# Editing a nanobody against a DUF2958 domain-containing protein

The starting design was a 119-residue nanobody directed at a bacterial DUF2958 domain-containing protein. All structures and binding outcomes here came from computational prediction, with nothing measured experimentally.

Target sequence: MKLITKEIQKILPPLYAQEDISTAKKMVYAKFFTPWSNWTWYVMEYDPKEKLCFGYVKGFENELGYFSLEELENLKGPHGLTIERDLYFKPCKWSEVV

Starting nanobody: QVQLQESGGGLVQAGGSLRLSCAASGITISNSRLAWYRQTPGKQRERIAIIYRSGEAEYVDSVKGRFTISRDDAKNTMYLQMNSLIPEDTAVYYCNLLAFFGIRVDEFWGRGTQVTVSS

Backbone model:
């Protein structure tokens, strides 16, 4: 599944654009999740050349980090499920994410 | 433990050349994106050159044609050849490595090396 659309890419800042902004105030532009577990990726910054994201990852550890969009798009879950983009997510500050 | 160590910095006259090295230990660079950054006091760190896992390189306009990034995966080392140096190139130069472990990608930084270009 395509997780970063052309529309989302237009509003995503490049890597390091929010480096000087505190975690609570960093803007989040997209949310990806596994439909079969509680793993969630919140996208704050993006490099389209490497398909590389920076953002907040909720899984075994909850932390800021880099993650590969290509690997997320290629992941196959149980029963043919794939990682999905939250279609109702609207850009907001990290502190406003529920 | 992953460590990145820059070397080759120093004082050089305008028009001169330097070659920076970044040696990695605790990780092989073969599946990594590598970059050089520089920072002057009071300014944000600027990414000036990137070498991708493919070997393709990109540069900011201010260094294009003067600087060349390269990698030697067998020696686990990245290089920056800096030619036609100008005083505006004076900065601390940092190497940066992104290591790809499937979905997870880890970032590593060197400690920096000073380059000073005198007029």
């Amino acid at each position: 599944m395509k997780l970063i659309t052309k529309e989302i890419q237009k509003i995503l800042p490049p890597l390091y654009a929010q480096e000087d902004i505190s975690t609570a105030k960093k803007m989040v532009y997209a949310k990806f999740f596994t439909p079969w577990s509680n793993w969630t990726w919140y996208v704050m910054e993006y490099d389209p050349k490497e398909k590389l994201c920076f953002g907040y990852v909720k899984g075994f550890e909850n932390e800021l980090g880099y993650f590969s969009l290509e690997e997320l798009e290629n992941l196959k879950g149980p029963h043919g499920l794939t990682i999905e983009r939250d279609l109702y997510f609207k850009p907001c500050k990290w502190s406003e994410v529920v | 433990q992953v460590q990145l160590q820059e070397s080759g910095g120093g004082l050089v006259q305008a028009g001169g050349s330097l070659r920076l090295s970044c040696a990695a230990s605790g990780i092989t660079i073969s599946n990594s994106r590598l970059a050089w950054y520089r920072q002057t006091p009071g300014k944000q760190r600027e990414r000036i050159a990137i070498i991708y896992r493919s070997g393709e390189a990109e540069y900011v306009d201010s260094v294009k044609g003067r600087f060349t990034i390269s990698r030697d995966d067998a020696k686990n080392t990245m290089y920056l050849q800096m030619n036609s140096l100008i005083p505006e190139d004076t900065a601390v130069y940092y190497c940066n490595l992104l290591a790809f472990f499937g979905i997870r990608v880890d970032e590593f930084w060197g400690r920096g090396t000073q380059v000073t270009v005198s007029s």

Numbering runs sequentially along each chain, without an antibody scheme. The binder's CDR3 lay along a target strand, with I103 and V105 forming backbone hydrogen bonds to target S68 and Y66. Binder L98, F100 and V105 gathered around target L52, while E107 hydrogen-bonded to target Y16 and Y66. CDR1 and CDR2 met the target's charged K49–E50 loop, and framework Y37 and Q44 reached target Y16 and D20.

This design was the first lead, and each mutant was built on and compared with the current lead. All edits were to the binder.

## G102→V and I103→F

With G102→V and I103→F in CDR3, predicted binding was essentially unchanged. F103 gave up the backbone bond to target S68 for one to W41, and both new side chains reached target L75. The pose shifted, gaining salt bridges but losing framework hydrogen bonds, apparently an even trade. The lead stayed.

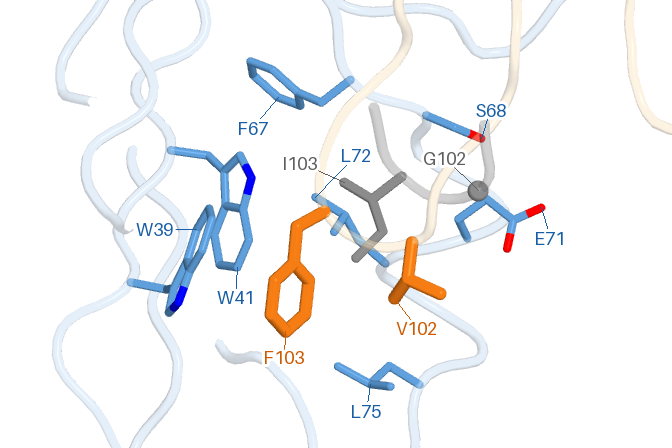
G102→V and I103→F near target W41, S68 and L75, with old side chains gray, new ones orange and target residues blue. The close-ups each come from a single predicted structure, whose polar contacts are dashed; a bond that most other predictions lack is treated as absent in the text.

## V105→F

V105→F in CDR3 made predicted binding much weaker. Valine had nestled against target L52, Y66 and F67, whereas the mutant could not be placed reliably. An aromatic ring was probably too bulky there.

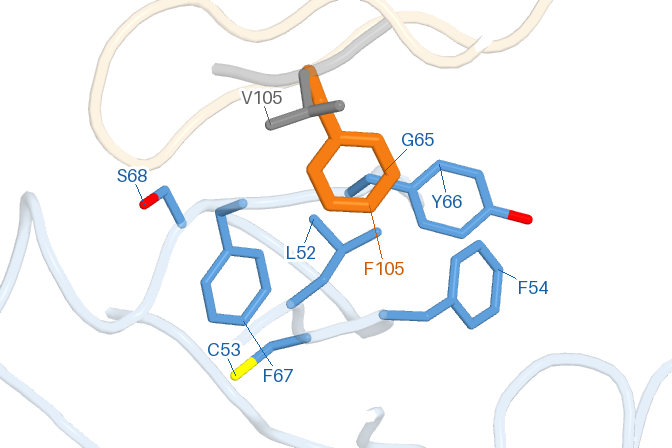
V105→F laid onto the lead's pose, with target L52, Y66 and F67.

## R53→K and V105→Y

Predicted binding was far weaker after R53→K in CDR2 and V105→Y, and no dependable pose emerged. R53 had only grazed target E50, so suspicion fell on the ring at 105, though the edits were not separated.

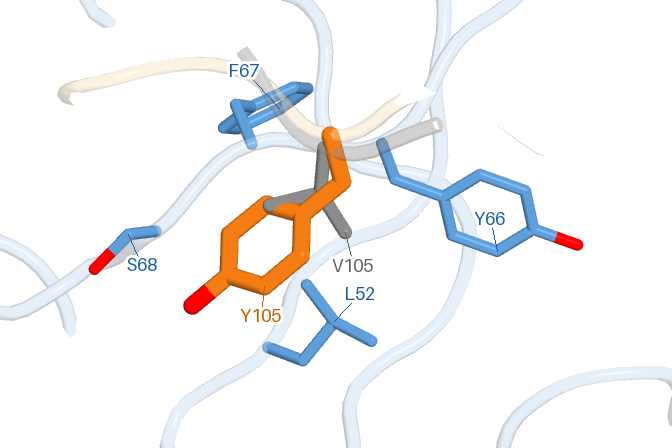
V105→Y beside target L52, Y66 and F67.

## G102→L and V105→I

G102→L with V105→I also gave much weaker predicted binding, leaving the pose uncertain. Glycine had only brushed target S68 and E71. Leucine may have restricted the loop, or even isoleucine's extra carbon may have crowded the valine site.

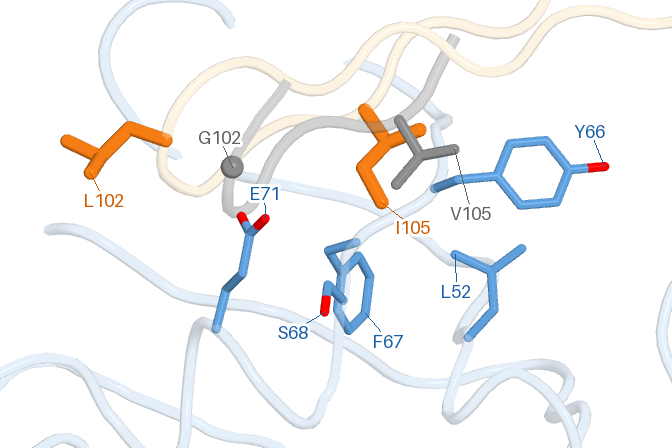
G102→L and V105→I near target L52, Y66, S68 and E71.

## R33→L, Y52→R and L98→F

Combining R33→L in CDR1, Y52→R in CDR2 and L98→F in CDR3 made predicted binding stronger. L33 still rested on target E50, R52 replaced tyrosine's packing with a salt bridge to E50, and F98 covered target Y66 as well as L52. Charge pairing and broader packing plausibly outweighed the lost bonds from binder Y37, Q44 and E56, although no edit could be credited alone. This became the current lead.

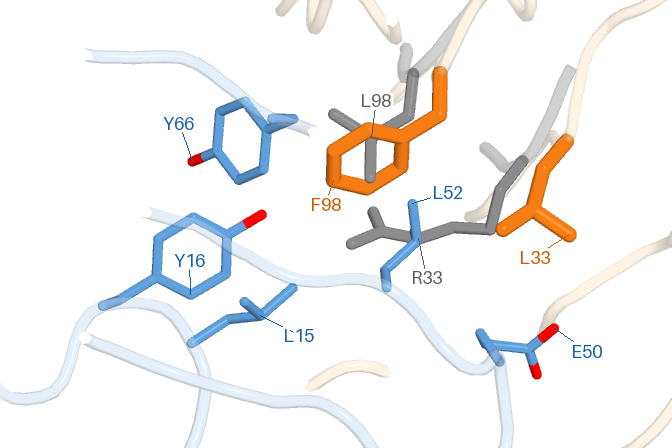
R33→L and L98→F with target E50, L52 and Y66.

## R52→S, F98→I and E107→M

R52→S, F98→I and E107→M left predicted binding far weaker. Serine lost the salt bridge to target E50, isoleucine reached target L52 but not Y66, and methionine in CDR3 could not reproduce glutamate's hydrogen bonds to target Y16 and Y66. Any of these losses could have mattered.

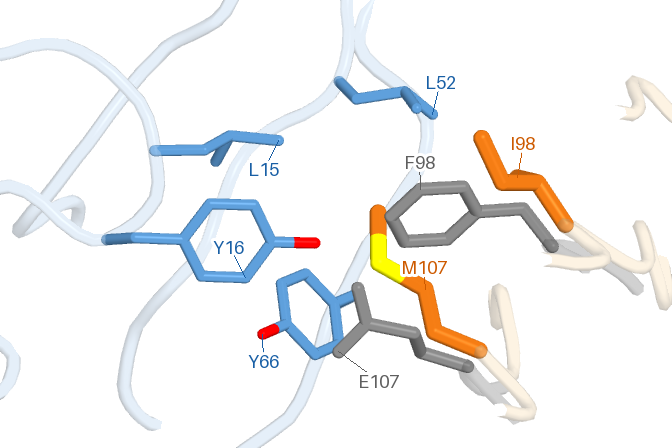
F98→I and E107→M near target Y16, L52 and Y66.

## F98→M, I103→S and V105→F

Much weaker predicted binding followed F98→M, I103→S and V105→F. All three original side chains had packed against the target, and the mutant had no trustworthy pose. V105→F had been similarly damaging alone, so little could be learned about the others.

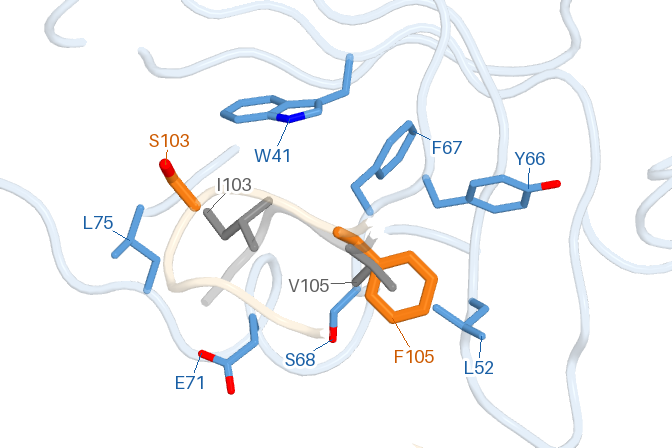
I103→S and V105→F laid onto the lead's pose, with target W41, L52 and Y66.

## L33→D and I103→L

Predicted binding was weaker with L33→D and I103→L. Aspartate put a negative charge beside target E50, probably causing repulsion. Leucine kept target E71 and reached L75, but lost W41, L72 and the S68 backbone bond. A new salt bridge from binder R47 to E50 evidently did not compensate.

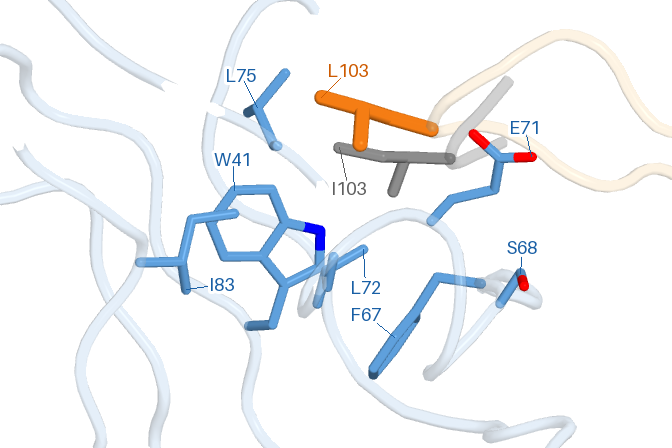
I103→L among target W41, S68, E71, L72 and L75.

## V105→M

V105→M alone made predicted binding far weaker. Valine's snug contacts with target L52 and Y66–S68 gave way to an uncertain pose. Even a flexible hydrophobic chain seemed too large, and it lacked the β-branching that favors strand geometry.

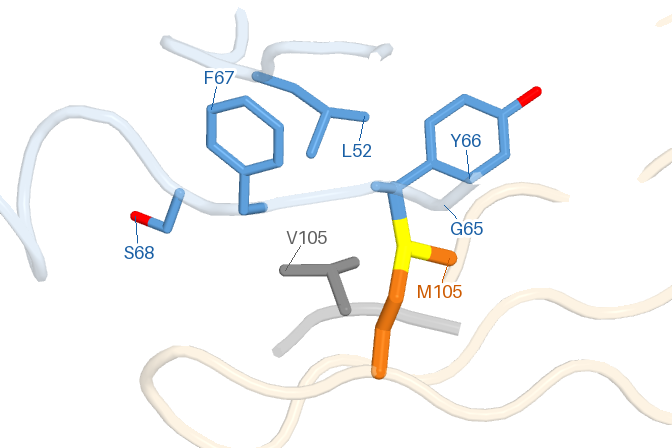
V105→M beside target L52, Y66, F67 and S68.

## F98→M, G102→L and I103→L

For F98→M, G102→L and I103→L, predicted binding was much weaker. The edits removed the ring against target Y66, a flexible glycine and the isoleucine against target L72. Without a reliable pose, their effects could not be disentangled.

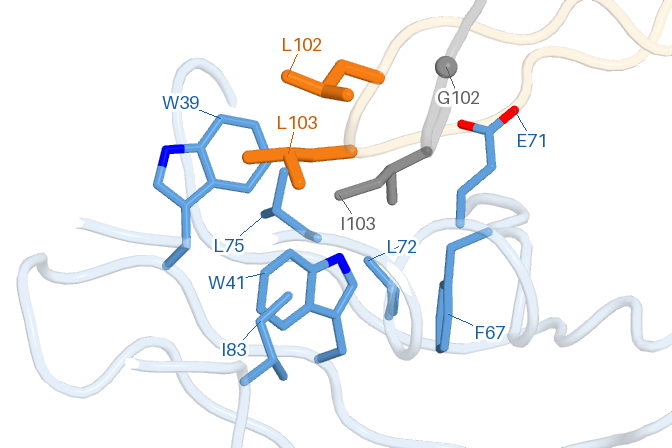
G102→L and I103→L near target W41, E71 and L72.

## D106→P

D106→P in CDR3 gave stronger predicted binding. Neither residue touched the target consistently, so local contacts offered no explanation. Proline may have stiffened the loop, or removing a negative charge may have suited this acidic surface. Elsewhere, binder R52 replaced R47 as the partner of target D47, and Q44 regained its bond to target D20. The edit was carried forward.

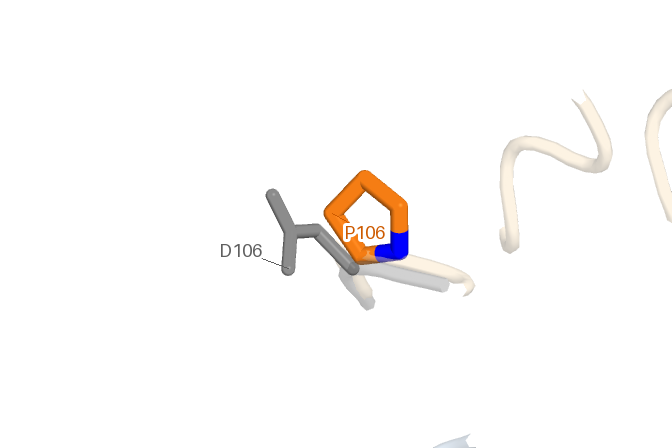
D106→P, with no target residue close enough to draw.

## L33→N and R104→V

L33→N with R104→V in CDR3 produced far weaker predicted binding, and the placement became unreliable. Leucine had leaned on target E50, and arginine had formed a salt bridge with target E63. Either change, or their combination, could have been responsible.

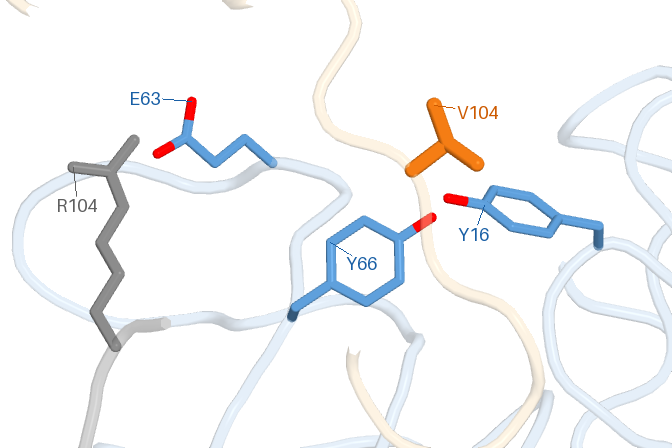
R104→V laid onto the lead's pose, near target E63 and Y66.

## A57→I and F100→W

Predicted binding was stronger with A57→I in CDR2 and F100→W in CDR3. Position 57 made no lasting target contact before or after. Tryptophan kept phenylalanine's contact with target L52 and extended to E50, making its broader ring the likelier, though unproven, contributor. Both edits entered the current lead.

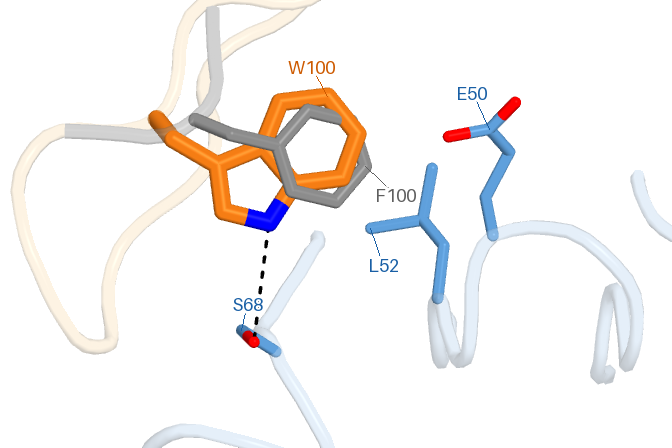
F100→W beside target E50 and L52.

## R53→M

R53→M made predicted binding weaker. In the current lead, arginine formed a salt bridge with target E50 and hydrogen-bonded to its backbone, whereas uncharged methionine hardly reached it. Binder W100 also lost E50, and E56 lost target K49, suggesting that R53 helped hold this region together.

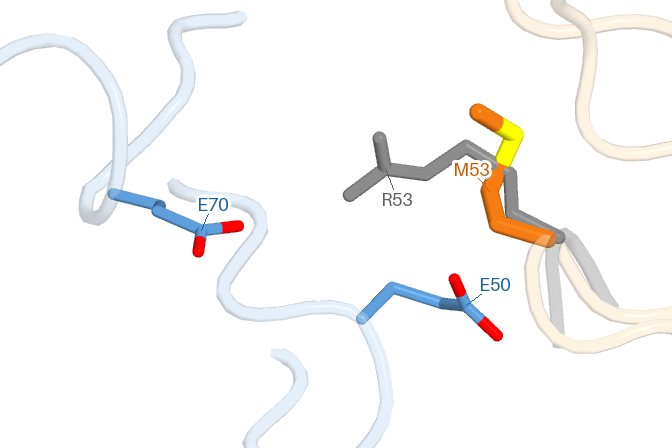
R53→M near target E50 and E70.

## R104→Q

After R104→Q, predicted binding was about the same, and the lead was retained. Glutamine lost the salt bridge to target E63 and only skimmed target Y66. That charge pair therefore appeared dispensable.

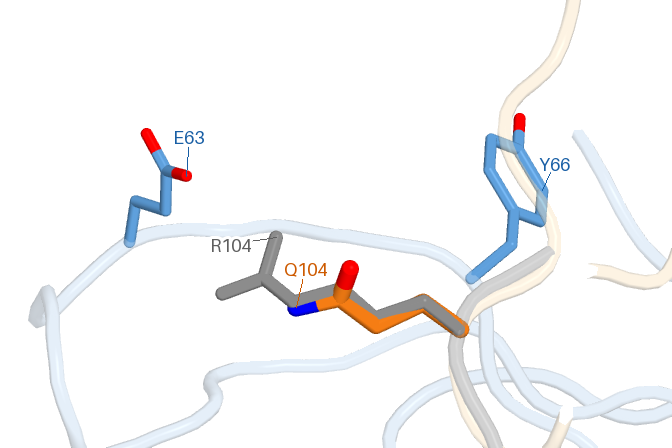
R104→Q near target E63 and Y66.

## F98→K and I103→P

F98→K and I103→P resulted in weaker predicted binding. Lysine still lay against target L52 and Y66 and added a hydrogen bond to Y16, while proline preserved isoleucine's contacts. The contacts did not explain the decline, though partly burying a charge may have been costly.

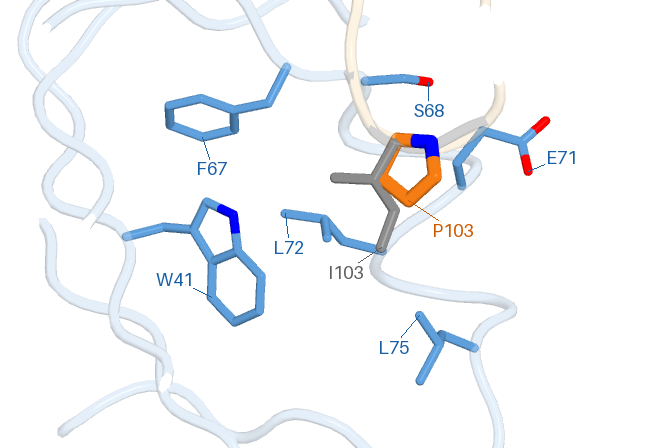
I103→P with target S68, E71 and L72.

## I103→K

With I103→K, predicted binding was far weaker. Lysine kept the backbone bond to target S68 and the contact with L72, but left E71 for W39 and W41. Holding a charged group among these hydrophobic residues probably carried a large desolvation cost.

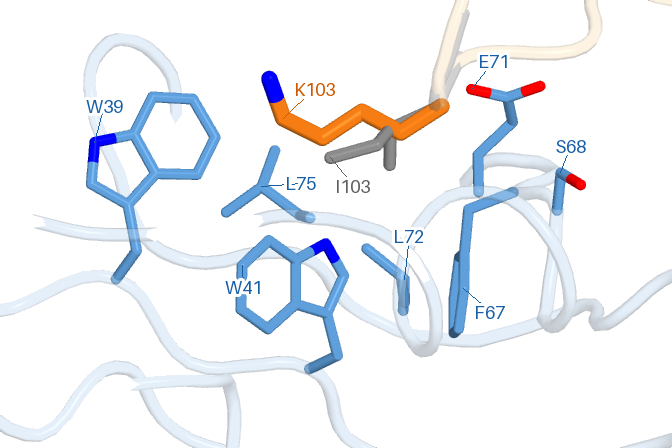
I103→K among target W39, W41, S68 and L72.

## The final design

The best design combined R33→L, Y52→R, A57→I, L98→F, F100→W and D106→P. Its predicted binding was much stronger than the starting design's, and its interface was modelled with confidence.

Final nanobody: QVQLQESGGGLVQAGGSLRLSCAASGITISNSLLAWYRQTPGKQRERIAIIRRSGEIEYVDSVKGRFTISRDDAKNTMYLQMNSLIPEDTAVYYCNLFAWFGIRVPEFWGRGTQVTVSS

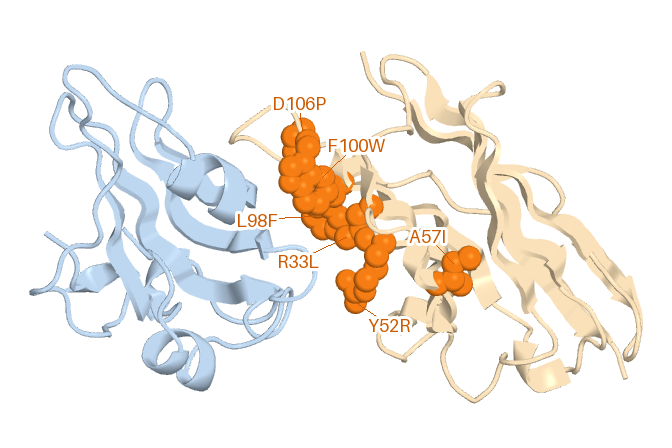
The final complex, with the target pale blue, the binder pale orange and side chains that differ from the start as orange spheres.

## What this target wants from a binder

The predictions favored a CDR3 paired through its backbone with target Y66 and S68. Binder position 105 needed small, branched valine: every mutant with something larger there lost its reliable pose. Position 103 suited hydrophobic isoleucine against target E71 and L72. Phenylalanine was tolerated alongside G102→V, but lysine should be avoided.

Around target L52, the best-predicted design used aromatic F98 and W100, with E107 hydrogen-bonding to target Y16 and Y66. Proline was favored at 106 despite making no steady contact, while 104 accepted glutamine in place of arginine.

At the target's charged loop, the predictions favored binder R52 and R53 facing E50, with E56 and E58 paired to K49. Leucine served at 33, where an acidic side chain beside target E50 is probably best avoided.